The target is a Knr4/Smi1-like domain-containing protein from Oceanospirillales, possibly just one domain of it: MGFDEGALKSIEVKLKIEIPPVYRRFLLDFPGSLVTGKETGVFYSVDQIVRSTEASRSYQEPDWPQPFPLNLLAVGWNGGGSIYCVREGEPGNMVYLFSHERGDVDPSETLTLETFIALWGSE

The starting design is a 91-residue minibinder: PFFFSYYIDRFYRDIVRAMAEALEEVANYSEEEREEVIRAFRRILQRARKEGRIIAEGDDFDEEAFEELKREIIRDIKEVLAEAIRARRAA

The site on the target includes a glycine-rich loop (Asn78 to Gly81), strand residues such as Ser82 and Leu97, the acidic Glu101 and Glu109, and a helix carrying Ala118, Leu119 and Trp120. The binder faces it with its N-terminal loop and first two helices. All structures and effects of mutations here are inferred from computed models, not measured. Each mutant is built on, and compared with, the best design so far, the incumbent.

## Mutant 1: positions 4 and 49

Changing binder phenylalanine 4 to lysine and arginine 49 to histidine is predicted to be very harmful. Phe4, in the N-terminal loop, rests against target His100, while lysine finds no lasting partner. Arg49, in helix 2, hydrogen-bonds to target Thr40 and lies against Trp120, but the shorter histidine only grazes Thr40. Either loss could be responsible.

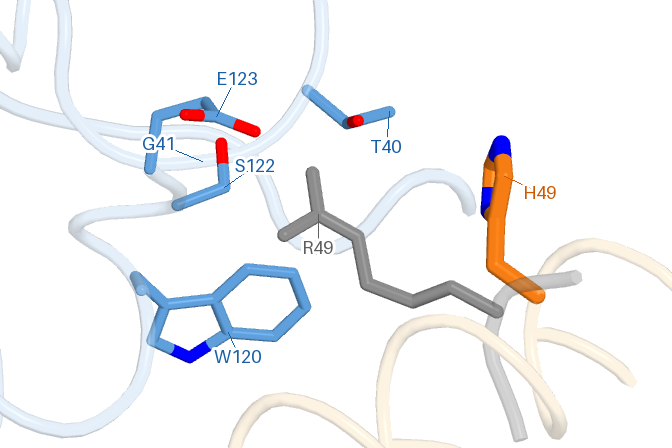
Arginine 49 to histidine near target Thr40 and Trp120, with the old side chain gray, the new one orange and target residues blue. The close-ups each come from a single predicted structure, whose polar contacts are dashed; the text follows the consensus of the predictions, so the two can differ.

## Mutant 2: positions 2 and 45

Binder phenylalanine 2 to tryptophan with leucine 45 to alanine is also predicted to be very harmful. Trp2 keeps the loop's contact with target His100 but loses Tyr59. In helix 2, Leu45 covers target Leu119 and Trp120, a greasy surface that alanine can hardly reach. Binder Arg49 also loses a hydrogen bond to target Thr40.

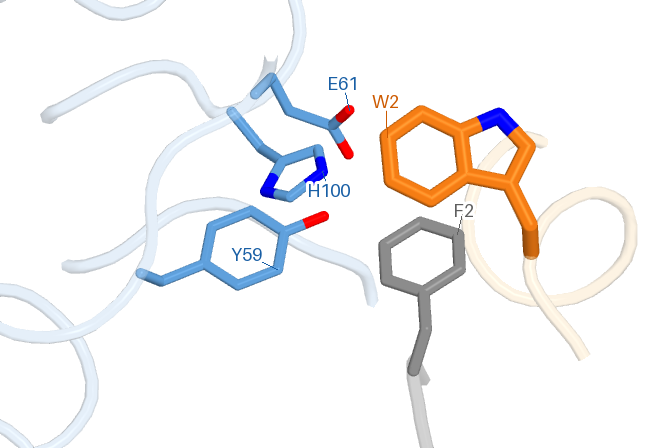
Phenylalanine 2 to tryptophan near target Tyr59 and His100, with the old binder laid onto the new pose.

## Mutant 3: positions 2 and 45

Pairing binder phenylalanine 2 to tyrosine with leucine 45 to alanine is predicted to do great harm. Tyr2 preserves the contacts with target Tyr59 and His100, while Ala45 again only brushes Leu119. That points to the missing leucine as the likely problem in both mutants.

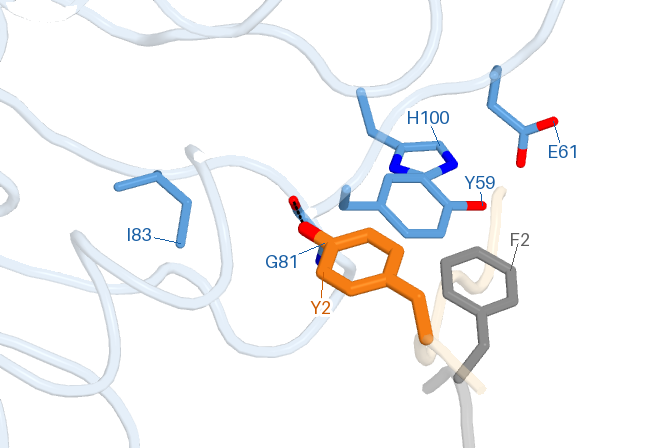
Phenylalanine 2 to tyrosine near target Tyr59 and His100.

## Mutant 4: positions 8 and 41

Binder isoleucine 8 to tyrosine plus phenylalanine 41 to valine is predicted to be strongly harmful. Tyr8, in helix 1, extends the contact from target Gly80 to Gly79, but binder Asp9 loses its hydrogen bond to the target Ser82 backbone. Position 41, in helix 2, only skims target Leu119 either way. The tyrosine may disturb the fit against the loop, or valine may underfill the binder's core.

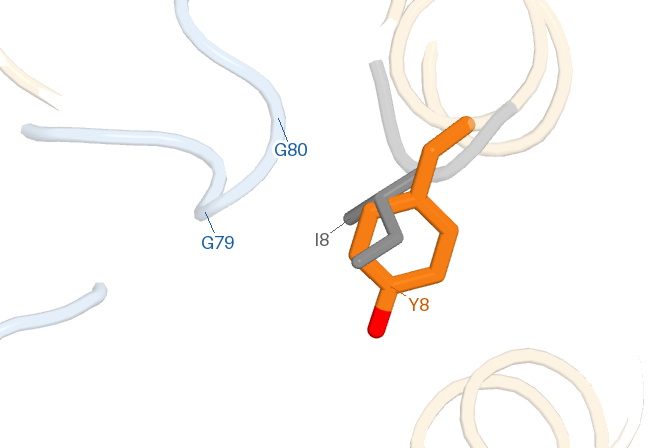
Isoleucine 8 to tyrosine beside target Gly79 and Gly80.

## Mutant 5: positions 4 and 45

With binder phenylalanine 4 to aspartate and leucine 45 to glutamate, the prediction is a very harmful change. Asp4 gives up target His100, and Glu45 retains just a faint touch on Trp120. A carboxylate is costly to bury, so it probably suits the Leu119 and Trp120 surface poorly.

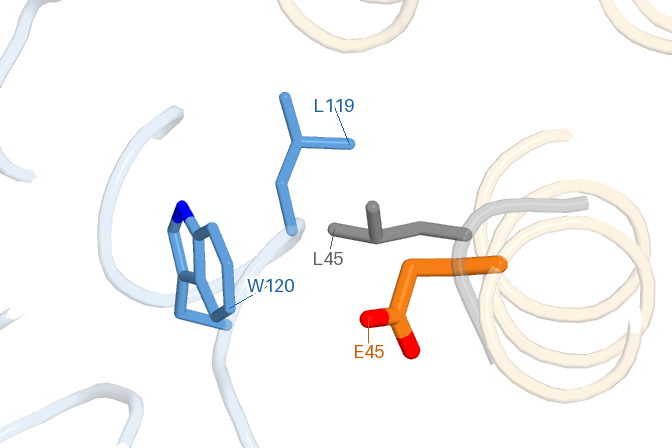
Leucine 45 to glutamate beside target Leu119 and Trp120.

## Mutant 6: positions 4 and 13

Mutating binder phenylalanine 4 to methionine and arginine 13 to glycine is predicted to be highly harmful. Arg13, in helix 1, lies against target Leu97 and forms salt bridges with Glu101, Asp106 and Glu109. Glycine loses nearly all of this and tends to loosen helices. Binder Arg10 also loses its bridge to target Glu101, and Met4, though hydrophobic, fails to hold His100.

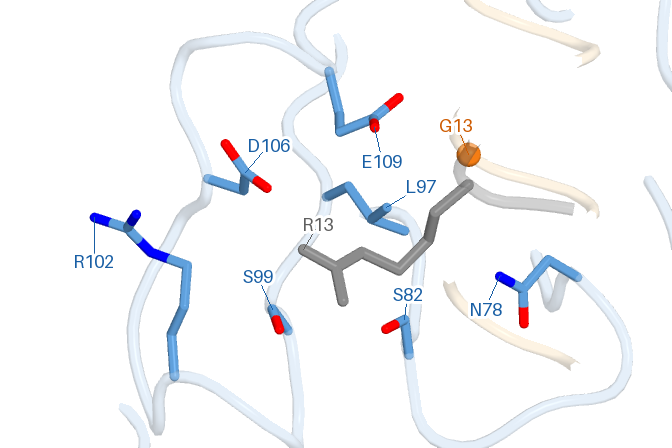
Arginine 13 to glycine near target Leu97, Asp106 and Glu109.

## Mutant 7: positions 6 and 46

Binder tyrosine 6 to arginine with glutamine 46 to serine is predicted to be helpful, and this mutant becomes the incumbent. Arg6, in helix 1, sits against target Glu101 as the tyrosine does, but brings a complementary charge. Ser46, in helix 2, stays at the fringe near target Glu123. Binder Ile38 and Phe41 settle against target Ala118 and Leu119, although Leu45 loses Leu119. Charge matching is a plausible explanation, but neither mutation is tested alone.

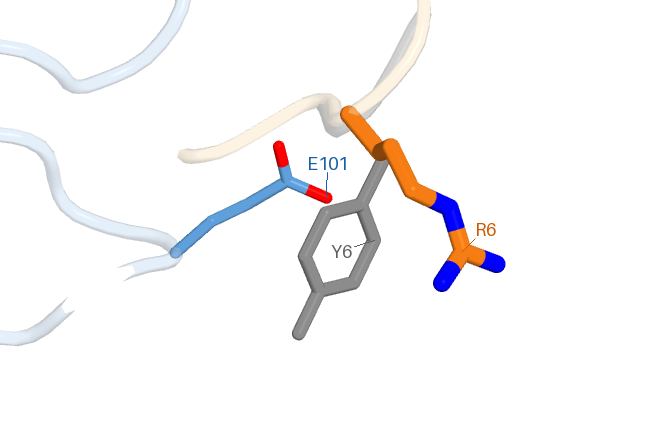
Tyrosine 6 to arginine beside target Glu101.

## Mutant 8: positions 4 and 49

On the new incumbent, binder phenylalanine 4 to histidine and arginine 49 to histidine are together predicted to be very harmful. Neither histidine holds on to the target, so position 4 loses His100 and Glu101, and position 49 loses Thr40 and Trp120. The backbone hydrogen bond from binder Ser5 to target Gly80 also goes, suggesting that the N-terminal loop has shifted.

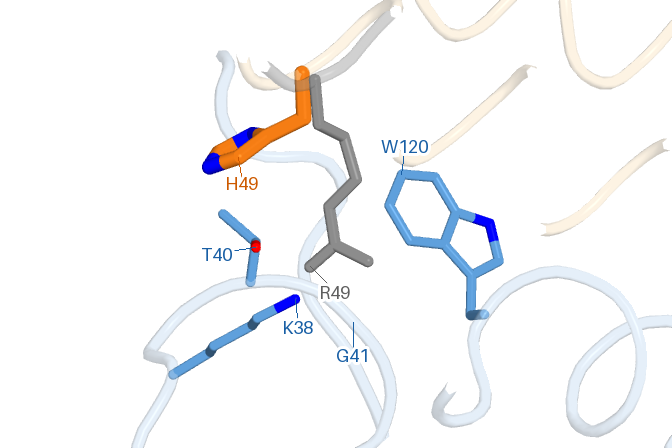
Arginine 49 to histidine near target Thr40 and Trp120.

## Mutant 9: positions 9 and 45

The combination of binder aspartate 9 to tyrosine and leucine 45 to phenylalanine is predicted to be harmful. Asp9, in helix 1, hydrogen-bonds to target Asn78 and Ser82. Tyr9 keeps a backbone-mediated bond to Asn78 and gains one to Ser99, but drops those to Ser82, while binder Arg13 loses target Leu97, Asp106 and Glu109. Phe45 covers both target Leu119 and Trp120, so crowding by the tyrosine seems the likelier cause.

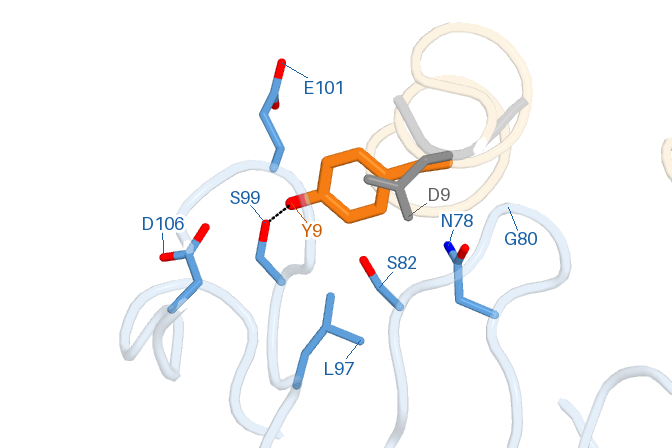
Aspartate 9 to tyrosine among target Asn78, Ser82, Ser99 and Glu101.

## Mutant 10: positions 13 and 23

Binder arginine 13 to tyrosine with leucine 23 to valine is predicted to be severely harmful. The mutant cannot be placed reliably on the target, so its contacts are unknown. Tyrosine removes a positive charge facing the target's acidic residues, and valine shortens a helix 1 side chain that reaches target Leu119. Either could matter.

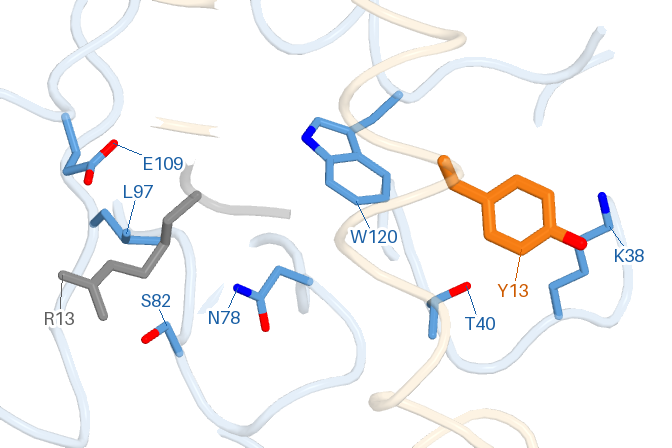
Arginine 13 to tyrosine near target Leu97 and Glu109, with the mutant laid onto the earlier design's pose.

## Mutant 11: positions 6 and 10

Taking binder arginine 6 to valine and arginine 10 to serine is predicted to be harmful. Val6 still touches target Glu101, but Ser10 cannot replace the salt bridge to it, and binder Arg13 loses its bridge to target Glu109. This fits a preference for positive charge along this side of helix 1.

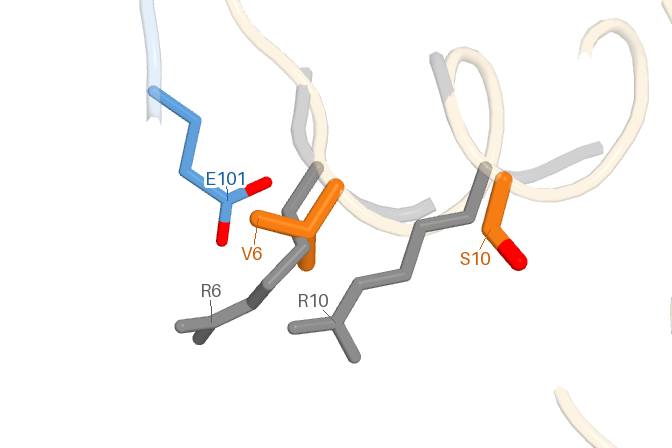
Arginine 6 to valine and arginine 10 to serine beside target Glu101.

## Mutant 12: positions 4 and 49

For binder phenylalanine 4 to alanine plus arginine 49 to asparagine, the predicted harm is large. Ala4 leaves target His100 and Glu101 and merely brushes Gly80 and Gly81, while Asn49 falls short of Thr40 and Trp120. Binder Ser5 again loses its backbone bond to target Gly80. With both positions changed, the blame cannot be divided.

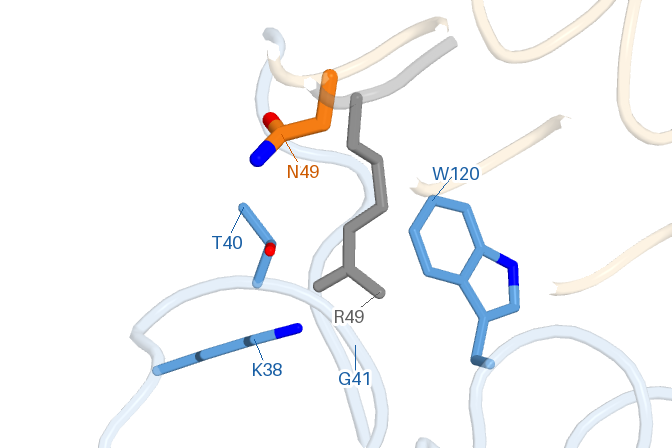
Arginine 49 to asparagine near target Thr40 and Trp120.

## Mutant 13: positions 12 and 58

Binder tyrosine 12 to isoleucine with glycine 58 to serine is predicted to be helpful, and both mutations carry forward in the new incumbent. Ile12, in helix 1, sits against target Asn78 and Trp120, just as tyrosine does. Position 58 is in a loop with no lasting target contact either way. Binder Arg13 even loses its salt bridges to target Asp106 and Glu109, so the contacts do not explain the gain.

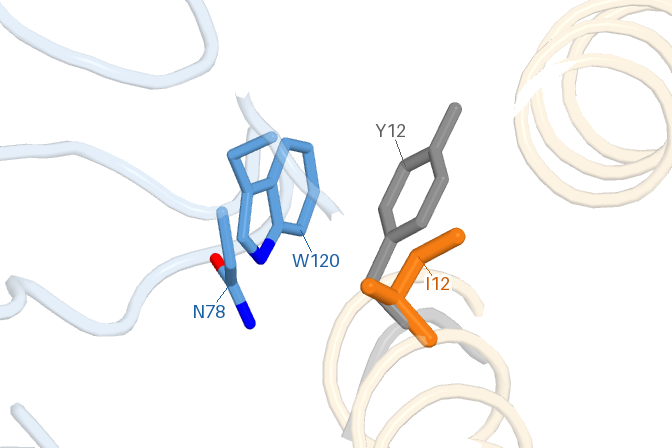
Tyrosine 12 to isoleucine beside target Asn78 and Trp120.

## Mutant 14: positions 16 and 47

Together, binder valine 16 to threonine and arginine 47 to lysine are predicted to be harmful. Val16, in helix 1, nestles against target Leu111 and Trp120. Threonine has a similar shape but swaps a methyl for a hydroxyl, and meets this hydrophobic patch only loosely. Position 47, in helix 2, does not engage the target, making the threonine the likelier cause.

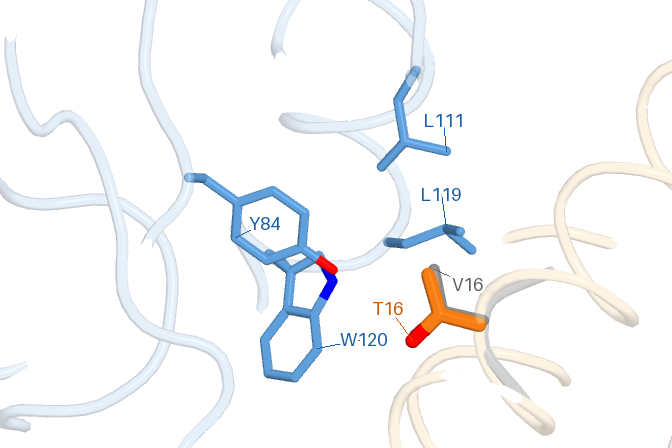
Valine 16 to threonine among target Tyr84, Leu111, Leu119 and Trp120.

## Mutant 15: positions 1 and 49

Binder proline 1 to methionine with arginine 49 to glutamine is predicted to be harmless, with no real gain, so the incumbent stays. The first residue has only a glancing contact either way. Gln49 loses target Thr40 but still lies against Trp120. The Thr40 hydrogen bond thus looks dispensable here, and the earlier losses with histidine or asparagine may reflect the missing Trp120 contact or the accompanying Phe4 mutations.

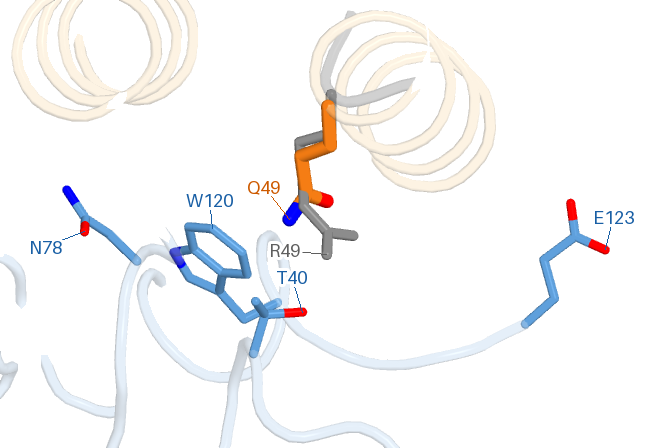
Arginine 49 to glutamine near target Thr40 and Trp120.

## Mutant 16: positions 1 and 9

Changing binder proline 1 to histidine and aspartate 9 to leucine is predicted to be very harmful, and no trustworthy bound arrangement emerges. Leucine's side chain cannot make Asp9's hydrogen bonds to target Asn78 and Ser82. Since position 1 tolerates methionine, losing the aspartate is the more likely cause, even though it removes a like charge near target Glu101.

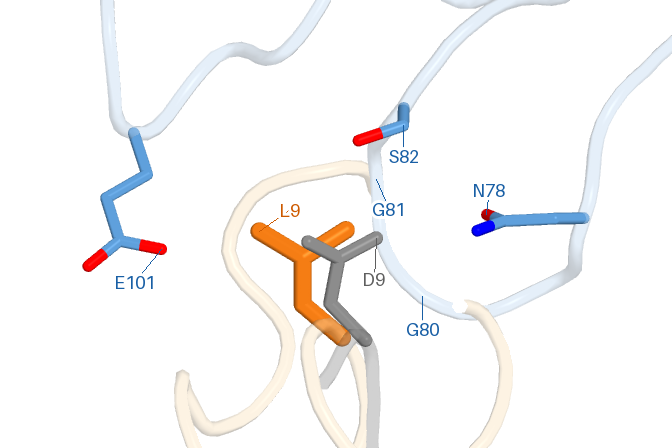
Aspartate 9 to leucine near target Asn78, Ser82 and Glu101.

## Mutant 17: positions 3 and 5

Binder phenylalanine 3 to histidine plus serine 5 to histidine is predicted to make little difference and is not kept. Loop position 3 only skirts target Gly80 and Gly81 before and after. Position 5 bonds to target Gly80 backbone to backbone, which presumably lets its side chain vary.

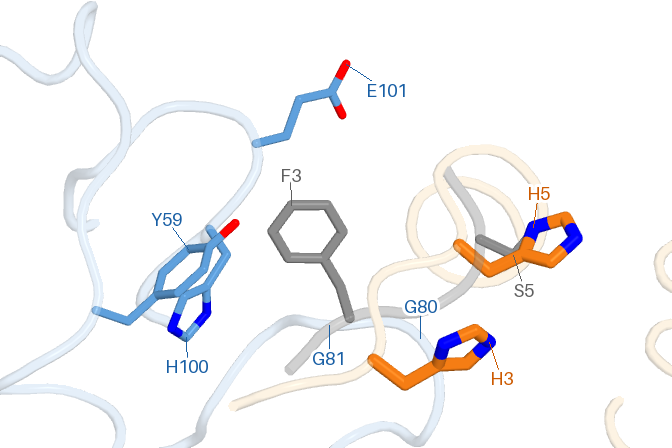
Phenylalanine 3 to histidine and serine 5 to histidine near target Gly80 and Gly81.

## Mutant 18: positions 15 and 42

With binder isoleucine 15 to valine and arginine 42 to glutamine, the change is predicted to be harmless, and the incumbent stands. Position 15, in helix 1, makes no lasting target contact. Gln42, in helix 2, keeps the hydrogen bond to the target Ala118 backbone and trades Gly121 for Ser122. A neutral donor appears to be enough.

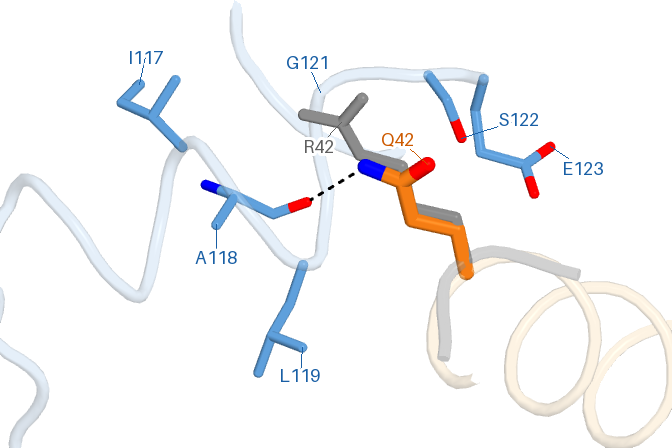
Arginine 42 to glutamine near target Ala118, Gly121 and Ser122.

## Mutant 19: positions 8 and 19

Binder isoleucine 8 to leucine with methionine 19 to alanine is predicted to be neutral and is not adopted. Leu8 keeps the contact with target Gly80, and Ala19, in helix 1, still reaches target Leu119. Binder Leu45 shifts from target Trp120 to Leu119, and binder Val16 loses target Leu111, at no apparent net cost.

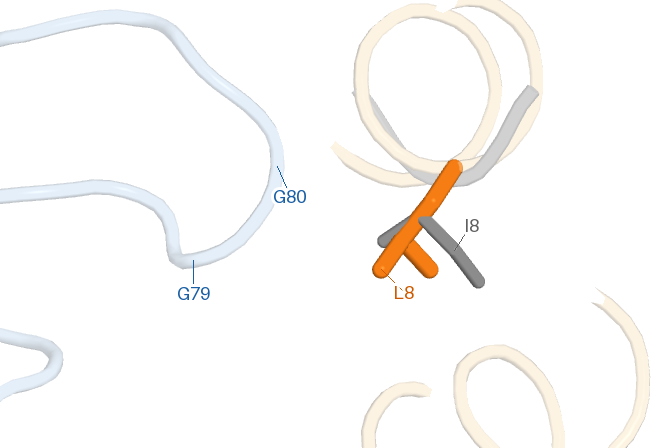
Isoleucine 8 to leucine beside target Gly79 and Gly80.

## The resulting design

The best design overall is mutant 13, which is predicted to improve on the start and has a confidently modelled interface: PFFFSRYIDRFIRDIVRAMAEALEEVANYSEEEREEVIRAFRRILSRARKEGRIIAESDDFDEEAFEELKREIIRDIKEVLAEAIRARRAA

It carries tyrosine 6 to arginine, tyrosine 12 to isoleucine, glutamine 46 to serine and glycine 58 to serine. In its final model, binder Arg6 forms a salt bridge with target Glu101, and binder Ser46 hydrogen-bonds to target Glu123.

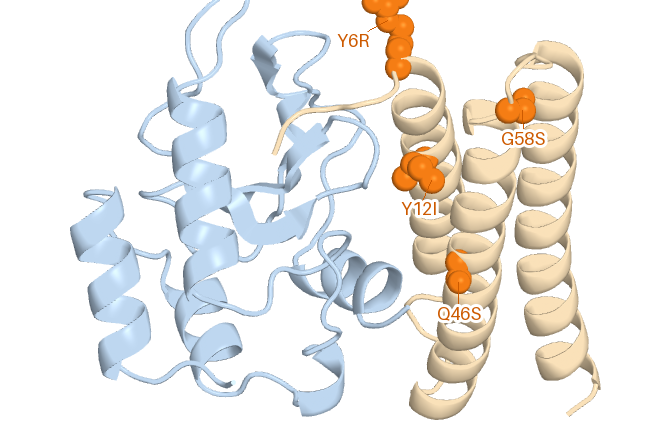
The whole final complex, with the target pale blue, the binder pale orange and side chains that differ from the start as orange spheres.

## What this target wants

Because every mutant changes two residues, these preferences are inferences. The predictions favor a small hydrogen-bond acceptor, Asp9, against target Asn78 and Ser82, with arginines at binder positions 6, 10 and 13 facing the acidic region around target Glu101 and Glu109. They also favor nonpolar cover for target Leu111, Leu119 and Trp120, supplied by binder Ile12, Val16 and Leu45.

Binder Phe4 looks worth keeping, since every mutant replacing it fares much worse, although it makes no firm contact in the final model. Arginine and glutamine both appear to serve at binder position 42, donating to the target Ala118 backbone, and at 49, reaching target Trp120. Binder positions 1, 3, 5, 15 and 19 tolerate the substitutions in the neutral mutants, as does position 8 with leucine.

The predictions argue against bulky or greasy residues at binder position 9, stripping positive charge from helix 1, a polar residue at 16, and a tiny or acidic one at 45.